The target is a SWIM zinc finger family protein from an unclassified Endozoicomonas.

Target sequence: MHSLNPDLIDLFRAKTAQRGVDYFRRNKVISLELDDETGILSGQVKGSEGRVYLVDIELNPYPDDPAEDAVSGTCTCPIQFNCKHVCALMLRAEKHFGRGSN

Starting nanobody, numbered sequentially along the chain: QVQLVESGGGLVQAGDSLRLSCAASGRTFSILYQGWFRQAPGKERERVASISLFINRTDYADSVKGRFTISRDNAKRTLYLQMNTLKPEDTAVYYCAAKTALNQVYWGQGTQVTVSS

In silico complex, binder last:
């Protein structure tokens, strides 16, 4: 069973992370793209009632810049930030691009 | 808590190659990003190369692009910097660094690279 990196889970409240894991396991993430120019991860996540939400994840890969969040996610859902849809997309991205993906 | 230890520095001649290593221990699965930095005497520390372990993306400073390659062996928890076609201006103390998802930052102690003309 795939699980989110423990430190990534700590970006989210426990209930949000639990729901994000559920969405990931139920294949609610329906697209994932990496923009090679900007480094932004984008994707579509199914919500309830056939809704589809757009999620963007920005990465700050610079250890010398501690003021910027290492990762931040926005979503078109009413929560807008670090919602279960963001969590689900992060899990999909980690599985697709992360350790062991090659 | 992550510990980083650099190795592989030394004295070489211009045009030579050198490979730096950075062994990571502790909670290394928490690391999303690693990078190499360098600082020459009397200068500010500058970014050399970075790698995102989250999405396997690399980035390089313009001054080293095409000559240096960052890579990671995930099984060994070791970051590498392959430095080809070294120039005297590459002379510096080289540091590896890591950044977690929670903005925790860790630095190694540094390894000296000296390139003689």
């Amino acid at each position: 069973m795939h699980s989110l990196n423990p430190d990534l889970i700590d970006l989210f409240r426990a209930k949000t992370a639990q729901r994000g894991v559920d969405y990931f396991r139920r294949n609610k993430v329906i697209s994932l793209e990496l923009d090679d120019e900007t480094g932004i991860l984008s994707g579509q996540v199914k919500g309830s009632e056939g809704r589809v939400y757009l999620v963007d994840i920005e990465l700050n890969p610079y250890p010398d810049d501690p003021a910027e969040d290492a990762v931040s996610g926005t979503c078109t859902c009413p929560i807008q930030f670090n919602c279960k849809h963001v969590c689900a997309l992060m899990l999909r991205a980690e599985k697709h691009f992360g350790r062991g993906s090659n | 808590q992550v510990q980083l230890v650099e190795s592989g520095g030394g004295l070489v001649q211009a045009g030579d190659s050198l490979r730096l290593s950075c062994a990571a221990s502790g909670r290394t699965f928490s690391i999303l990003y690693q990078g190499w930095f360098r600082q020459a005497p009397g200068k500010e520390r500058e970014r050399v190369a970075s790698i995102s372990l989250f999405i396997n993306r690399t980035d390089y400073a313009d001054s080293v692009k095409g000559r240096f390659t960052i890579s990671r062996d995930n099984a060994k928890r070791t970051l590498y910097l392959q430095m080809n076609t070294l120039k005297p201006e590459d002379t510096a103390v080289y540091y590896c660094a890591a950044k977690t998802a929670l903005n925790q930052v860790y630095w190694g102690q540094g390894t000296q690279v000296t390139v003689s003309s």

All structures and binding effects described here are computed predictions, not measurements.

## Mutant 1

The binder changes tyrosine 33 to tryptophan, leucine 53 to serine and phenylalanine 54 to leucine. Tyr33 touches target Asn60, Pro61 and Ala70, Leu53 grazes the target, and Phe54 sits among target Leu8, Leu41, Leu59 and Met90. Which way does affinity shift?

Prediction: Sharply downward, with no reliable binding geometry. Leucine may underfill the hydrophobic patch, but the three effects cannot be separated. The starting design remains the current lead.

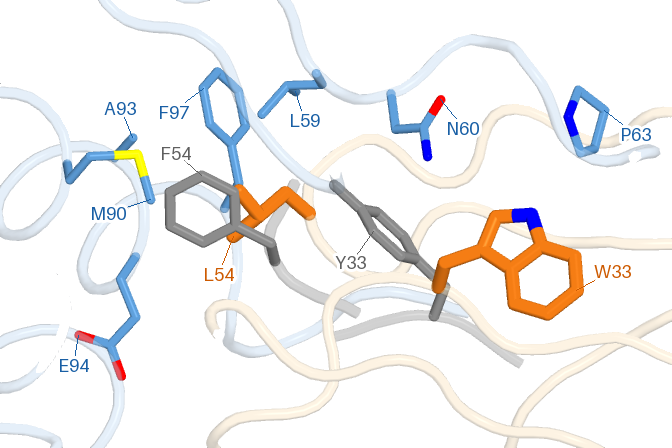
Phenylalanine 54 to leucine and tyrosine 33 to tryptophan near target Leu59, Asn60 and Met90, with old side chains gray, new ones orange and target residues blue. In every panel, a dashed line is a polar contact in that particular model; some don't hold up in repeat predictions, and the text doesn't count them.

## Mutant 2

Binder Leu32, in CDR1, rests against target Leu8 and Val71. Does changing leucine 32 to methionine give a worse binder than the current lead?

Prediction: Yes, far worse, and its placement is uncertain. Methionine is also hydrophobic, so its longer, more flexible shape may be the problem.

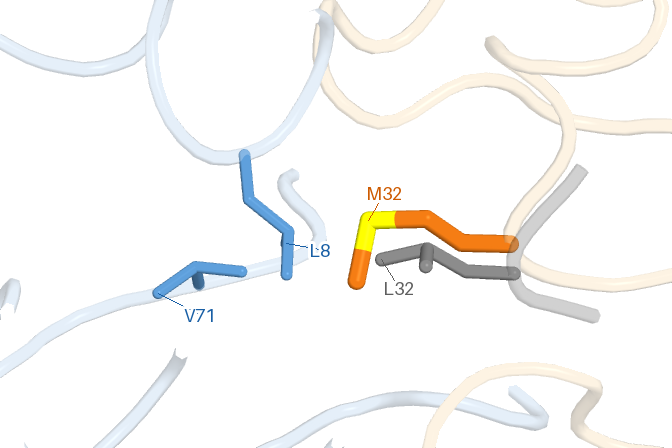
Leucine 32 to methionine beside target Leu8 and Val71.

## Mutant 3

The binder's CDR3 changes alanine 98 to glycine, threonine 100 to valine and leucine 102 to phenylalanine. Ala98 brushes target Pro63, Thr100 brushes target Asp7 and Ala70, and Leu102 leans on that aspartate. Is this mutant affinity-enhancing, affinity-reducing or neutral?

Prediction: Strongly affinity-reducing. No dependable complex emerges. Glycine might loosen the loop, or phenylalanine might fit poorly beside the aspartate.

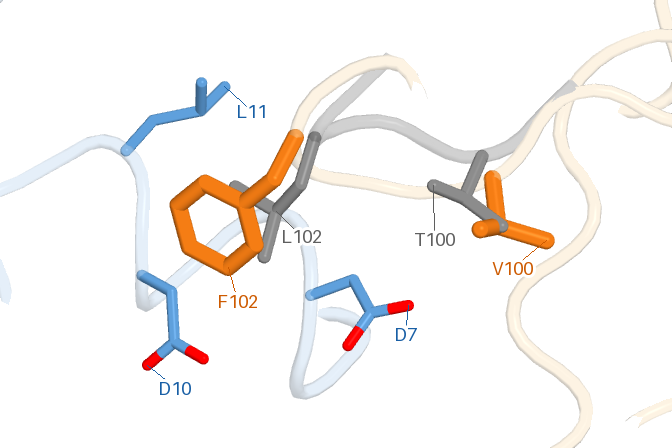
Leucine 102 to phenylalanine and threonine 100 to valine, overlaid on the earlier design's pose near target Asp7, Asp10 and Leu11.

## Mutant 4

Does changing binder leucine 32 to valine, at the contact with target Leu8 and Val71, reduce binding?

Prediction: Yes, greatly, leaving the new contacts unclear. Valine may be too short to reach. Together with the methionine result, this suggests that hydrophobicity alone is insufficient here.

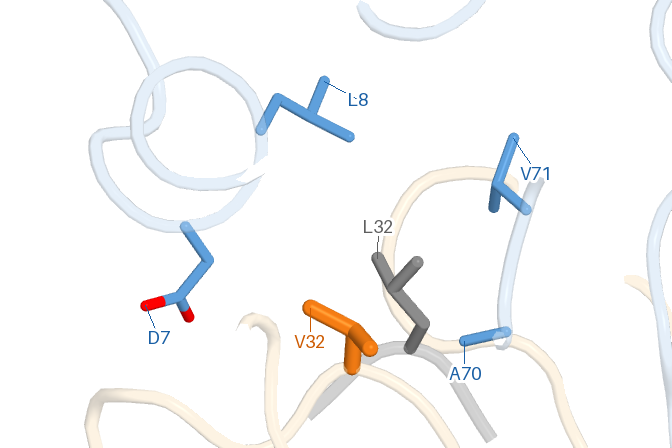
Leucine 32 to valine near target Leu8, Ala70 and Val71.

## Mutant 5

The binder changes phenylalanine 29 to tryptophan, tyrosine 33 to leucine and valine 105 to tyrosine. Phe29 meets target Asn5 and Pro6, Tyr33 hydrogen-bonds to the target's Ala70 backbone, and Val105 touches target Pro63. Does this help binding, hurt it or neither?

Prediction: It hurts badly. The two enlarged side chains could crowd the target's prolines, though without a trustworthy structure no single cause stands out.

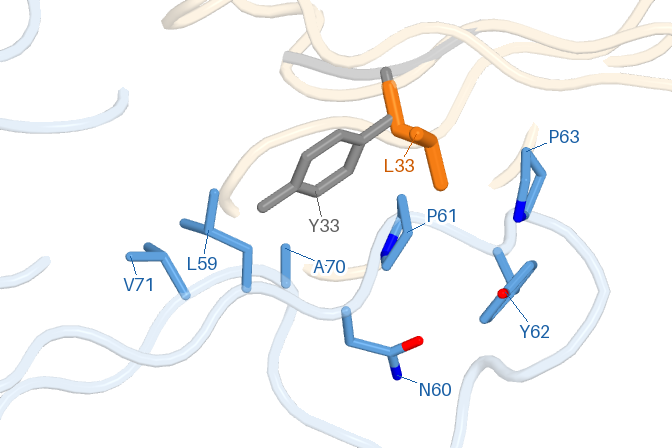
Tyrosine 33 to leucine, superimposed on the earlier design's pose near target Asn60, Pro61 and Ala70.

## Mutant 6

Binder Ala101, in CDR3, lies against target Asp7. Would changing alanine 101 to methionine let the mutant outcompete the current lead?

Prediction: No, it would plausibly lose. Its docking is uncertain, but a long side chain may be hard to accommodate here. The starting design still leads.

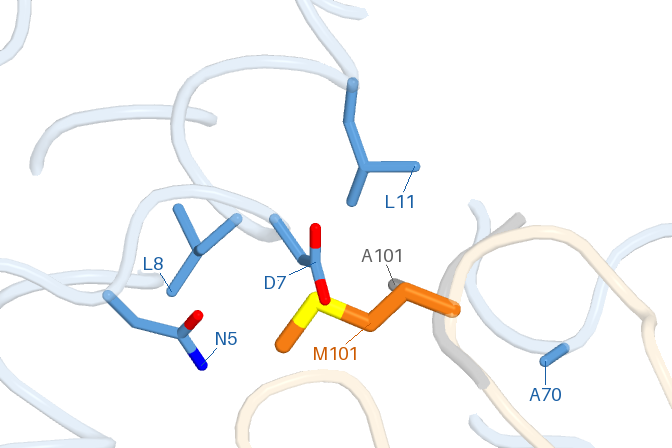
Alanine 101 to methionine near target Asp7, Leu8 and Leu11.

## Mutant 7

The binder changes arginine 57 to tyrosine and aspartate 59 to arginine in CDR2, and lysine 99 to arginine in CDR3. Arg57 hydrogen-bonds to the target backbone at Asp36, Lys99 does so at Tyr62 and Asp65, and Asp59 has no lasting contact. Where does affinity move?

Prediction: Upward, and all three substitutions enter the current lead. The binder shifts, with Tyr57 lying against target Leu34, Asp36, Gly39 and Asn60. Arg59 hydrogen-bonds to the target backbone at Thr38, and Arg99 at Pro63 and Asp65. Broader packing and a charge reversal suited to this acidic surface may both contribute.

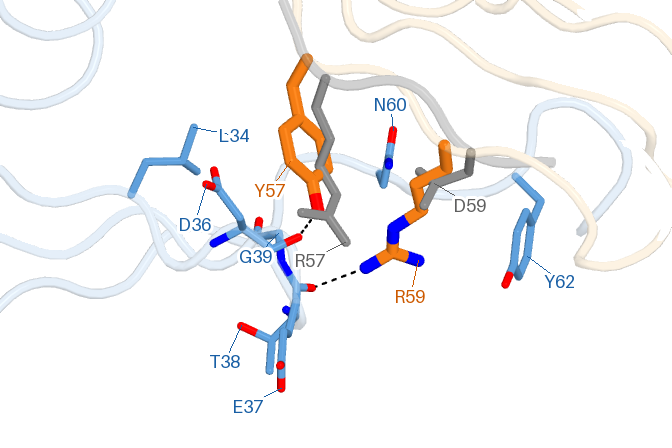
Arginine 57 to tyrosine and aspartate 59 to arginine near target Asp36, Thr38 and Gly39.

## Mutant 8

The binder changes serine 30 to alanine, leucine 32 to glutamate and asparagine 103 to isoleucine. Ser30 hydrogen-bonds to target Asp7, Leu32 now touches target Leu11, and Asn103 bonds to the target's Ala67 backbone. Is binding worse than the current lead's?

Prediction: Yes, much worse, with no convincing complex. Possible causes are the loss of hydrogen-bonding side chains and a negative charge at a hydrophobic contact.

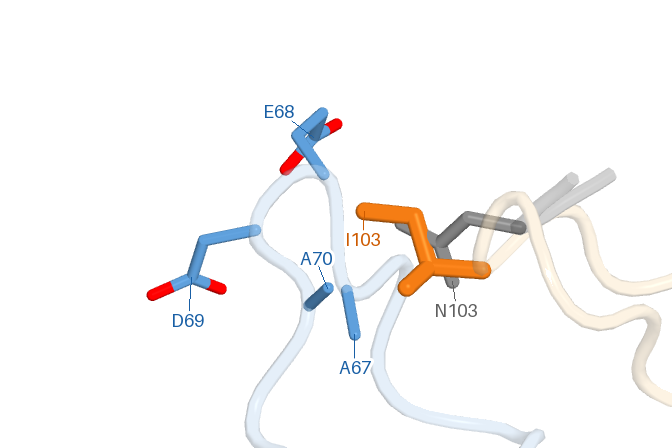
Asparagine 103 to isoleucine beside target Ala67, Asp69 and Ala70.

## Mutant 9

The binder changes asparagine 56 to proline, arginine 99 to glutamate and alanine 101 to asparagine. Asn56 skims target Phe97, Arg99 bonds to the target backbone at Pro63 and Asp65, and Ala101 meets target Leu11. Is affinity enhanced, reduced or unchanged?

Prediction: Greatly reduced, with the interface unresolved. Glutamate may be repelled by the acidic target loop, while proline could distort CDR2.

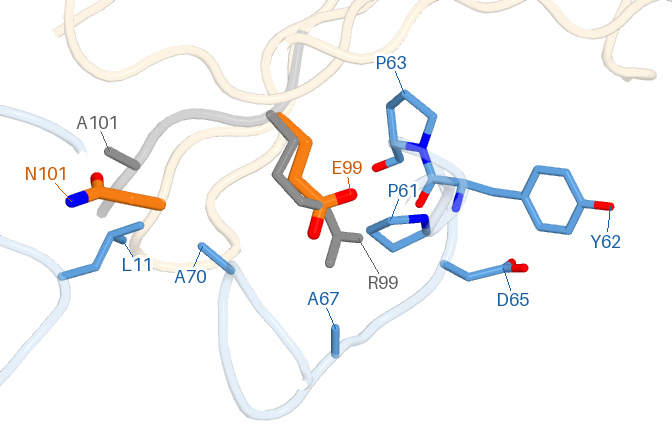
Arginine 99 to glutamate and alanine 101 to asparagine, placed on the earlier design's pose near target Leu11, Pro63 and Asp65.

## Mutant 10

The binder changes glycine 35 to arginine, phenylalanine 54 to leucine and arginine 59 to lysine. Gly35 just reaches target Pro63, Phe54 contacts target Leu8, Leu59, Met90 and Glu94, and Arg59 bonds to the target's Thr38 backbone. Does binding fall?

Prediction: Yes, steeply, and no clear binding mode remains. Leu54 again accompanies a loss, but bulky arginine in place of glycine could equally be responsible.

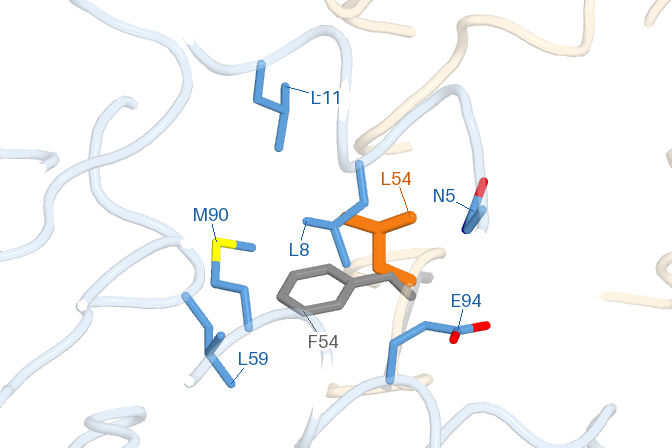
Phenylalanine 54 to leucine among target Leu8, Leu59, Met90 and Glu94.

## Mutant 11

Binder Tyr33, in CDR1, touches target Pro61 and hydrogen-bonds to the target's Ala70 backbone. Is tyrosine 33 to isoleucine helpful, harmful or neutral?

Prediction: Neutral, so it is not kept. Ile33 contacts target Asn60, Tyr62, Pro63 and Ala70, and this packing may offset the missing hydrogen bond.

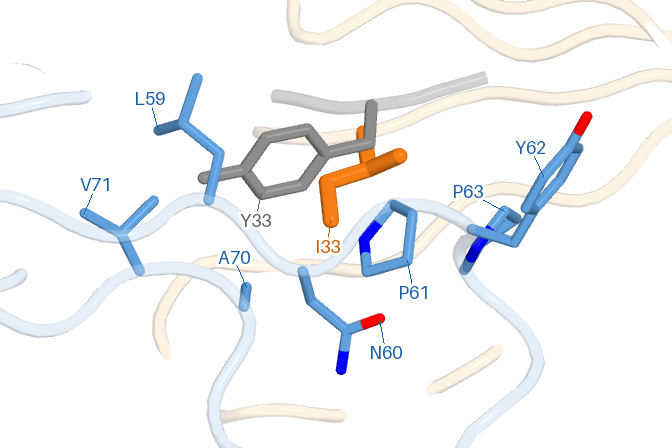
Tyrosine 33 to isoleucine near target Asn60, Tyr62, Pro63 and Ala70.

## Mutant 12

The binder changes glutamine 34 to arginine, serine 52 to threonine and asparagine 103 to histidine. Gln34 and Ser52 lightly touch target Pro63 and Asn60, respectively, while Asn103 meets target Ala67, Asp69 and Ala70. Would this mutant outcompete the current lead?

Prediction: No, it would plausibly lose by a wide margin. Histidine may disrupt the fit against the target loop, but there are no reliable contacts to explain the result.

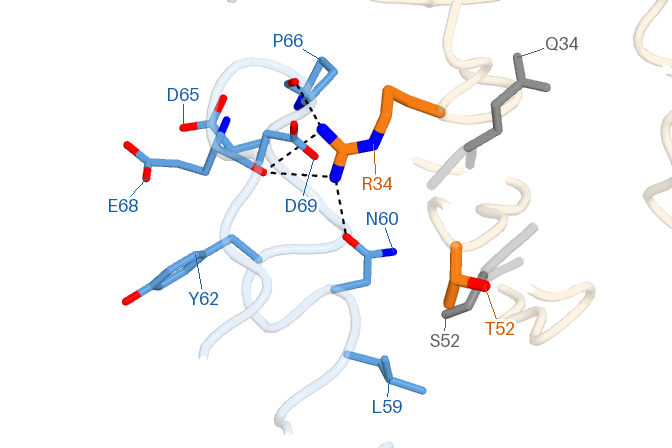
Glutamine 34 to arginine and serine 52 to threonine near target Asn60, Tyr62 and Asp65.

## Mutant 13

Binder Tyr33 still contacts target Pro61 and the target's Ala70 backbone. In which direction does tyrosine 33 to serine move affinity?

Prediction: Upward, and Ser33 joins the current lead. It keeps the Pro61 contact but loses the backbone bond. Binder Leu32, Ser52 and Phe54 gain contacts with target Ala70, Pro61 and Leu41, respectively. A small side chain may let its neighbours settle closer.

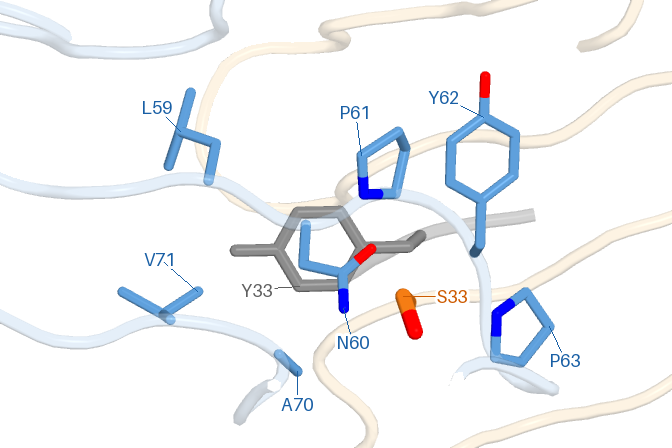
Tyrosine 33 to serine near target Pro61, Ala70 and Val71.

## Mutant 14

The binder changes isoleucine 51 to phenylalanine, arginine 59 to isoleucine and valine 105 to isoleucine. Ile51 grazes target Pro61, and Val105 touches target Pro63. Arg59 now forms a salt bridge with target Asp36 and bonds to the nearby backbone. Is this a worse binder than the current lead?

Prediction: Yes, far worse, with no settled placement. Isoleucine cannot reproduce arginine's polar interactions, a plausible cause that this mutant does not isolate.

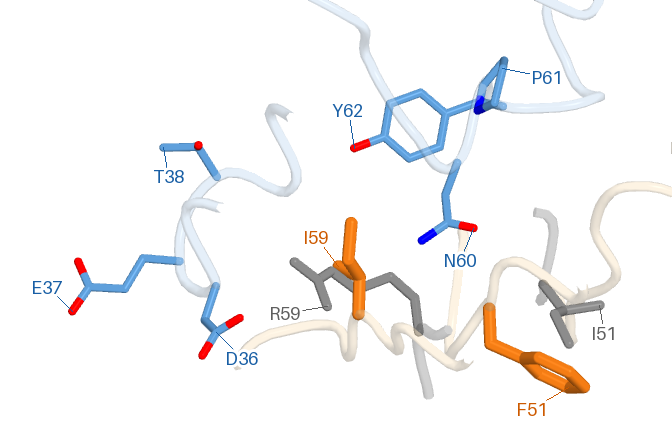
Arginine 59 to isoleucine and isoleucine 51 to phenylalanine near target Asp36, Glu37 and Pro61.

## Mutant 15

Binder Ala101 has no persistent target contact in the current lead. Is alanine 101 to serine affinity-enhancing, affinity-reducing or neutral?

Prediction: Neutral, and alanine stays. Ser101 only brushes target Leu11, so a small polar group probably has little to gain or disturb.

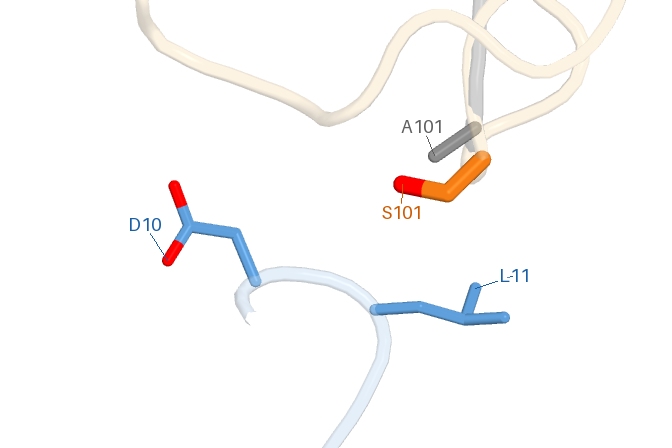
Alanine 101 to serine beside target Asp10 and Leu11.

## Mutant 16

The binder's CDR2 changes serine 52 to isoleucine, isoleucine 55 to valine and arginine 59 to aspartate. Ser52 touches target Pro61, Ile55 contacts target Leu34, Leu59, Ala93 and Phe97, and Arg59 pairs with target Asp36. Does this reduce binding?

Prediction: Yes, so the current lead stands. Ile52 reaches target Leu59, Pro61 and Val71, but Val55 keeps only Ala93 and Phe97, and Asp59 has no stable partner. Replacing a salt bridge with likely repulsion may outweigh the added packing.

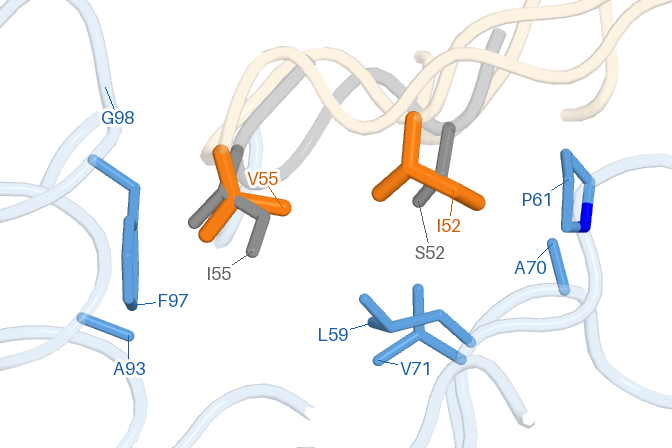
Isoleucine 55 to valine and serine 52 to isoleucine near target Leu59, Val71 and Phe97.

## Mutant 17

Binder Tyr57 lies against target Asp36, Gly39, Leu59 and Pro61, bonding to the backbone of Asp36 and Gly39. Does reverting tyrosine 57 to arginine help, hurt or make no difference?

Prediction: It hurts greatly. Arg57 forms a salt bridge with target Asp36 while binder Arg59 loses its own. The Gly39 hydrogen bond and the ring's contacts with Leu59 and Pro61 disappear. The arginines appear to compete for one partner, so the extra charge repays little of the lost packing.

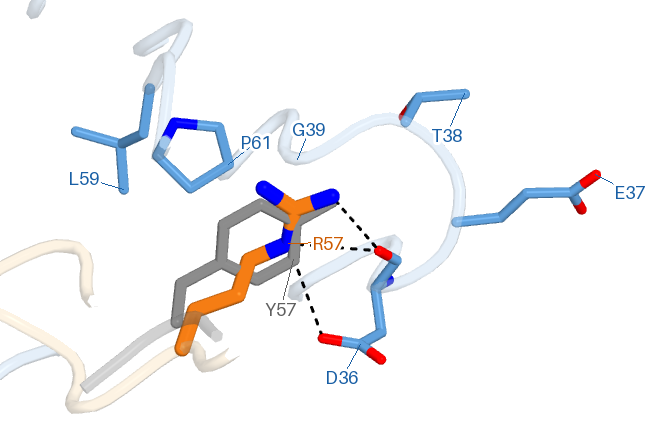
Tyrosine 57 to arginine near target Asp36, Gly39, Leu59 and Pro61.

## Mutant 18

The binder changes serine 52 to phenylalanine, phenylalanine 54 to methionine and isoleucine 55 to valine. Ser52 touches target Pro61, while Phe54 and Ile55 cover the hydrophobic patch around target Leu59, Met90 and Phe97. Would this mutant outcompete the current lead?

Prediction: Yes, plausibly by a wide margin, and all three substitutions are kept. Phe52 spans target Leu59, Pro61, Ala70 and Val71. Met54 touches target Met90 and Glu94, Val55 touches target Ala93 and Phe97, and binder Asn56 gains a bond to the Phe97 backbone. The new ring may supply hydrophobic packing while its slimmer neighbours make room, though their contributions are not separable.

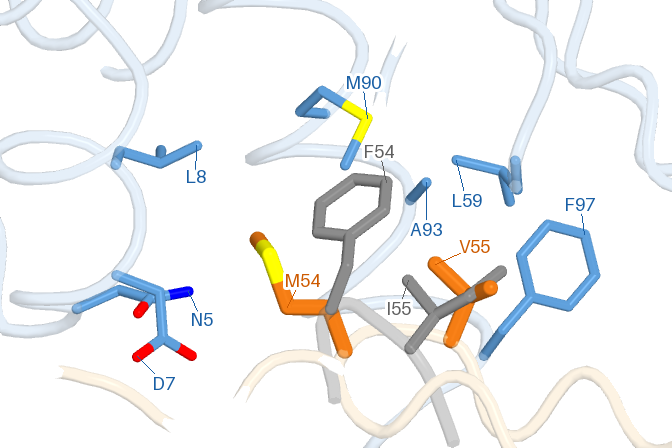
Phenylalanine 54 to methionine and isoleucine 55 to valine near target Met90, Ala93 and Phe97.

## What the predictions favor

Mutant 18 is the best design overall, predicted to bind far better than the start. It carries Ser33, Phe52, Met54, Val55, Tyr57, Arg59 and Arg99.

Final sequence: QVQLVESGGGLVQAGDSLRLSCAASGRTFSILSQGWFRQAPGKERERVASIFLMVNYTRYADSVKGRFTISRDNAKRTLYLQMNTLKPEDTAVYYCAARTALNQVYWGQGTQVTVSS

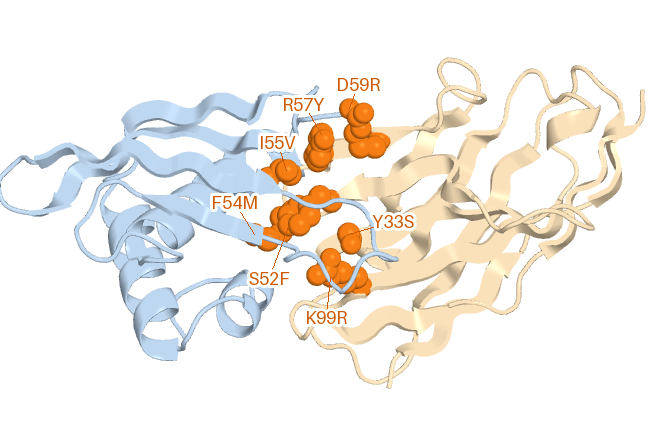
The final complex, with the target pale blue, the binder pale orange and side chains that differ from the start as orange spheres.

The predictions favor a CDR2 that covers the target's hydrophobic surface from Leu59 and Val71 to Met90 and Phe97, using Phe52, Met54 and Val55 as a set. Beside them, binder Tyr57 combines ring packing with backbone hydrogen bonding, and Arg59 faces the acidic loop at target Asp36 and Glu37. Binder Arg99 and framework residues Phe37, Arg47 and Trp107 engage the loop around target Pro63 and Asp64, although those framework positions are never varied.

Single substitutions give the clearest predicted preferences in the binder: leucine at 32, a small serine at 33, tyrosine at 57, and alanine or serine at 101. They argue against methionine or valine at 32, arginine at 57 and methionine at 101. Combined substitutions suggest, less firmly, keeping the hydrogen-bonding Ser30 and Asn103 and avoiding negative charge at 32, 59 and 99.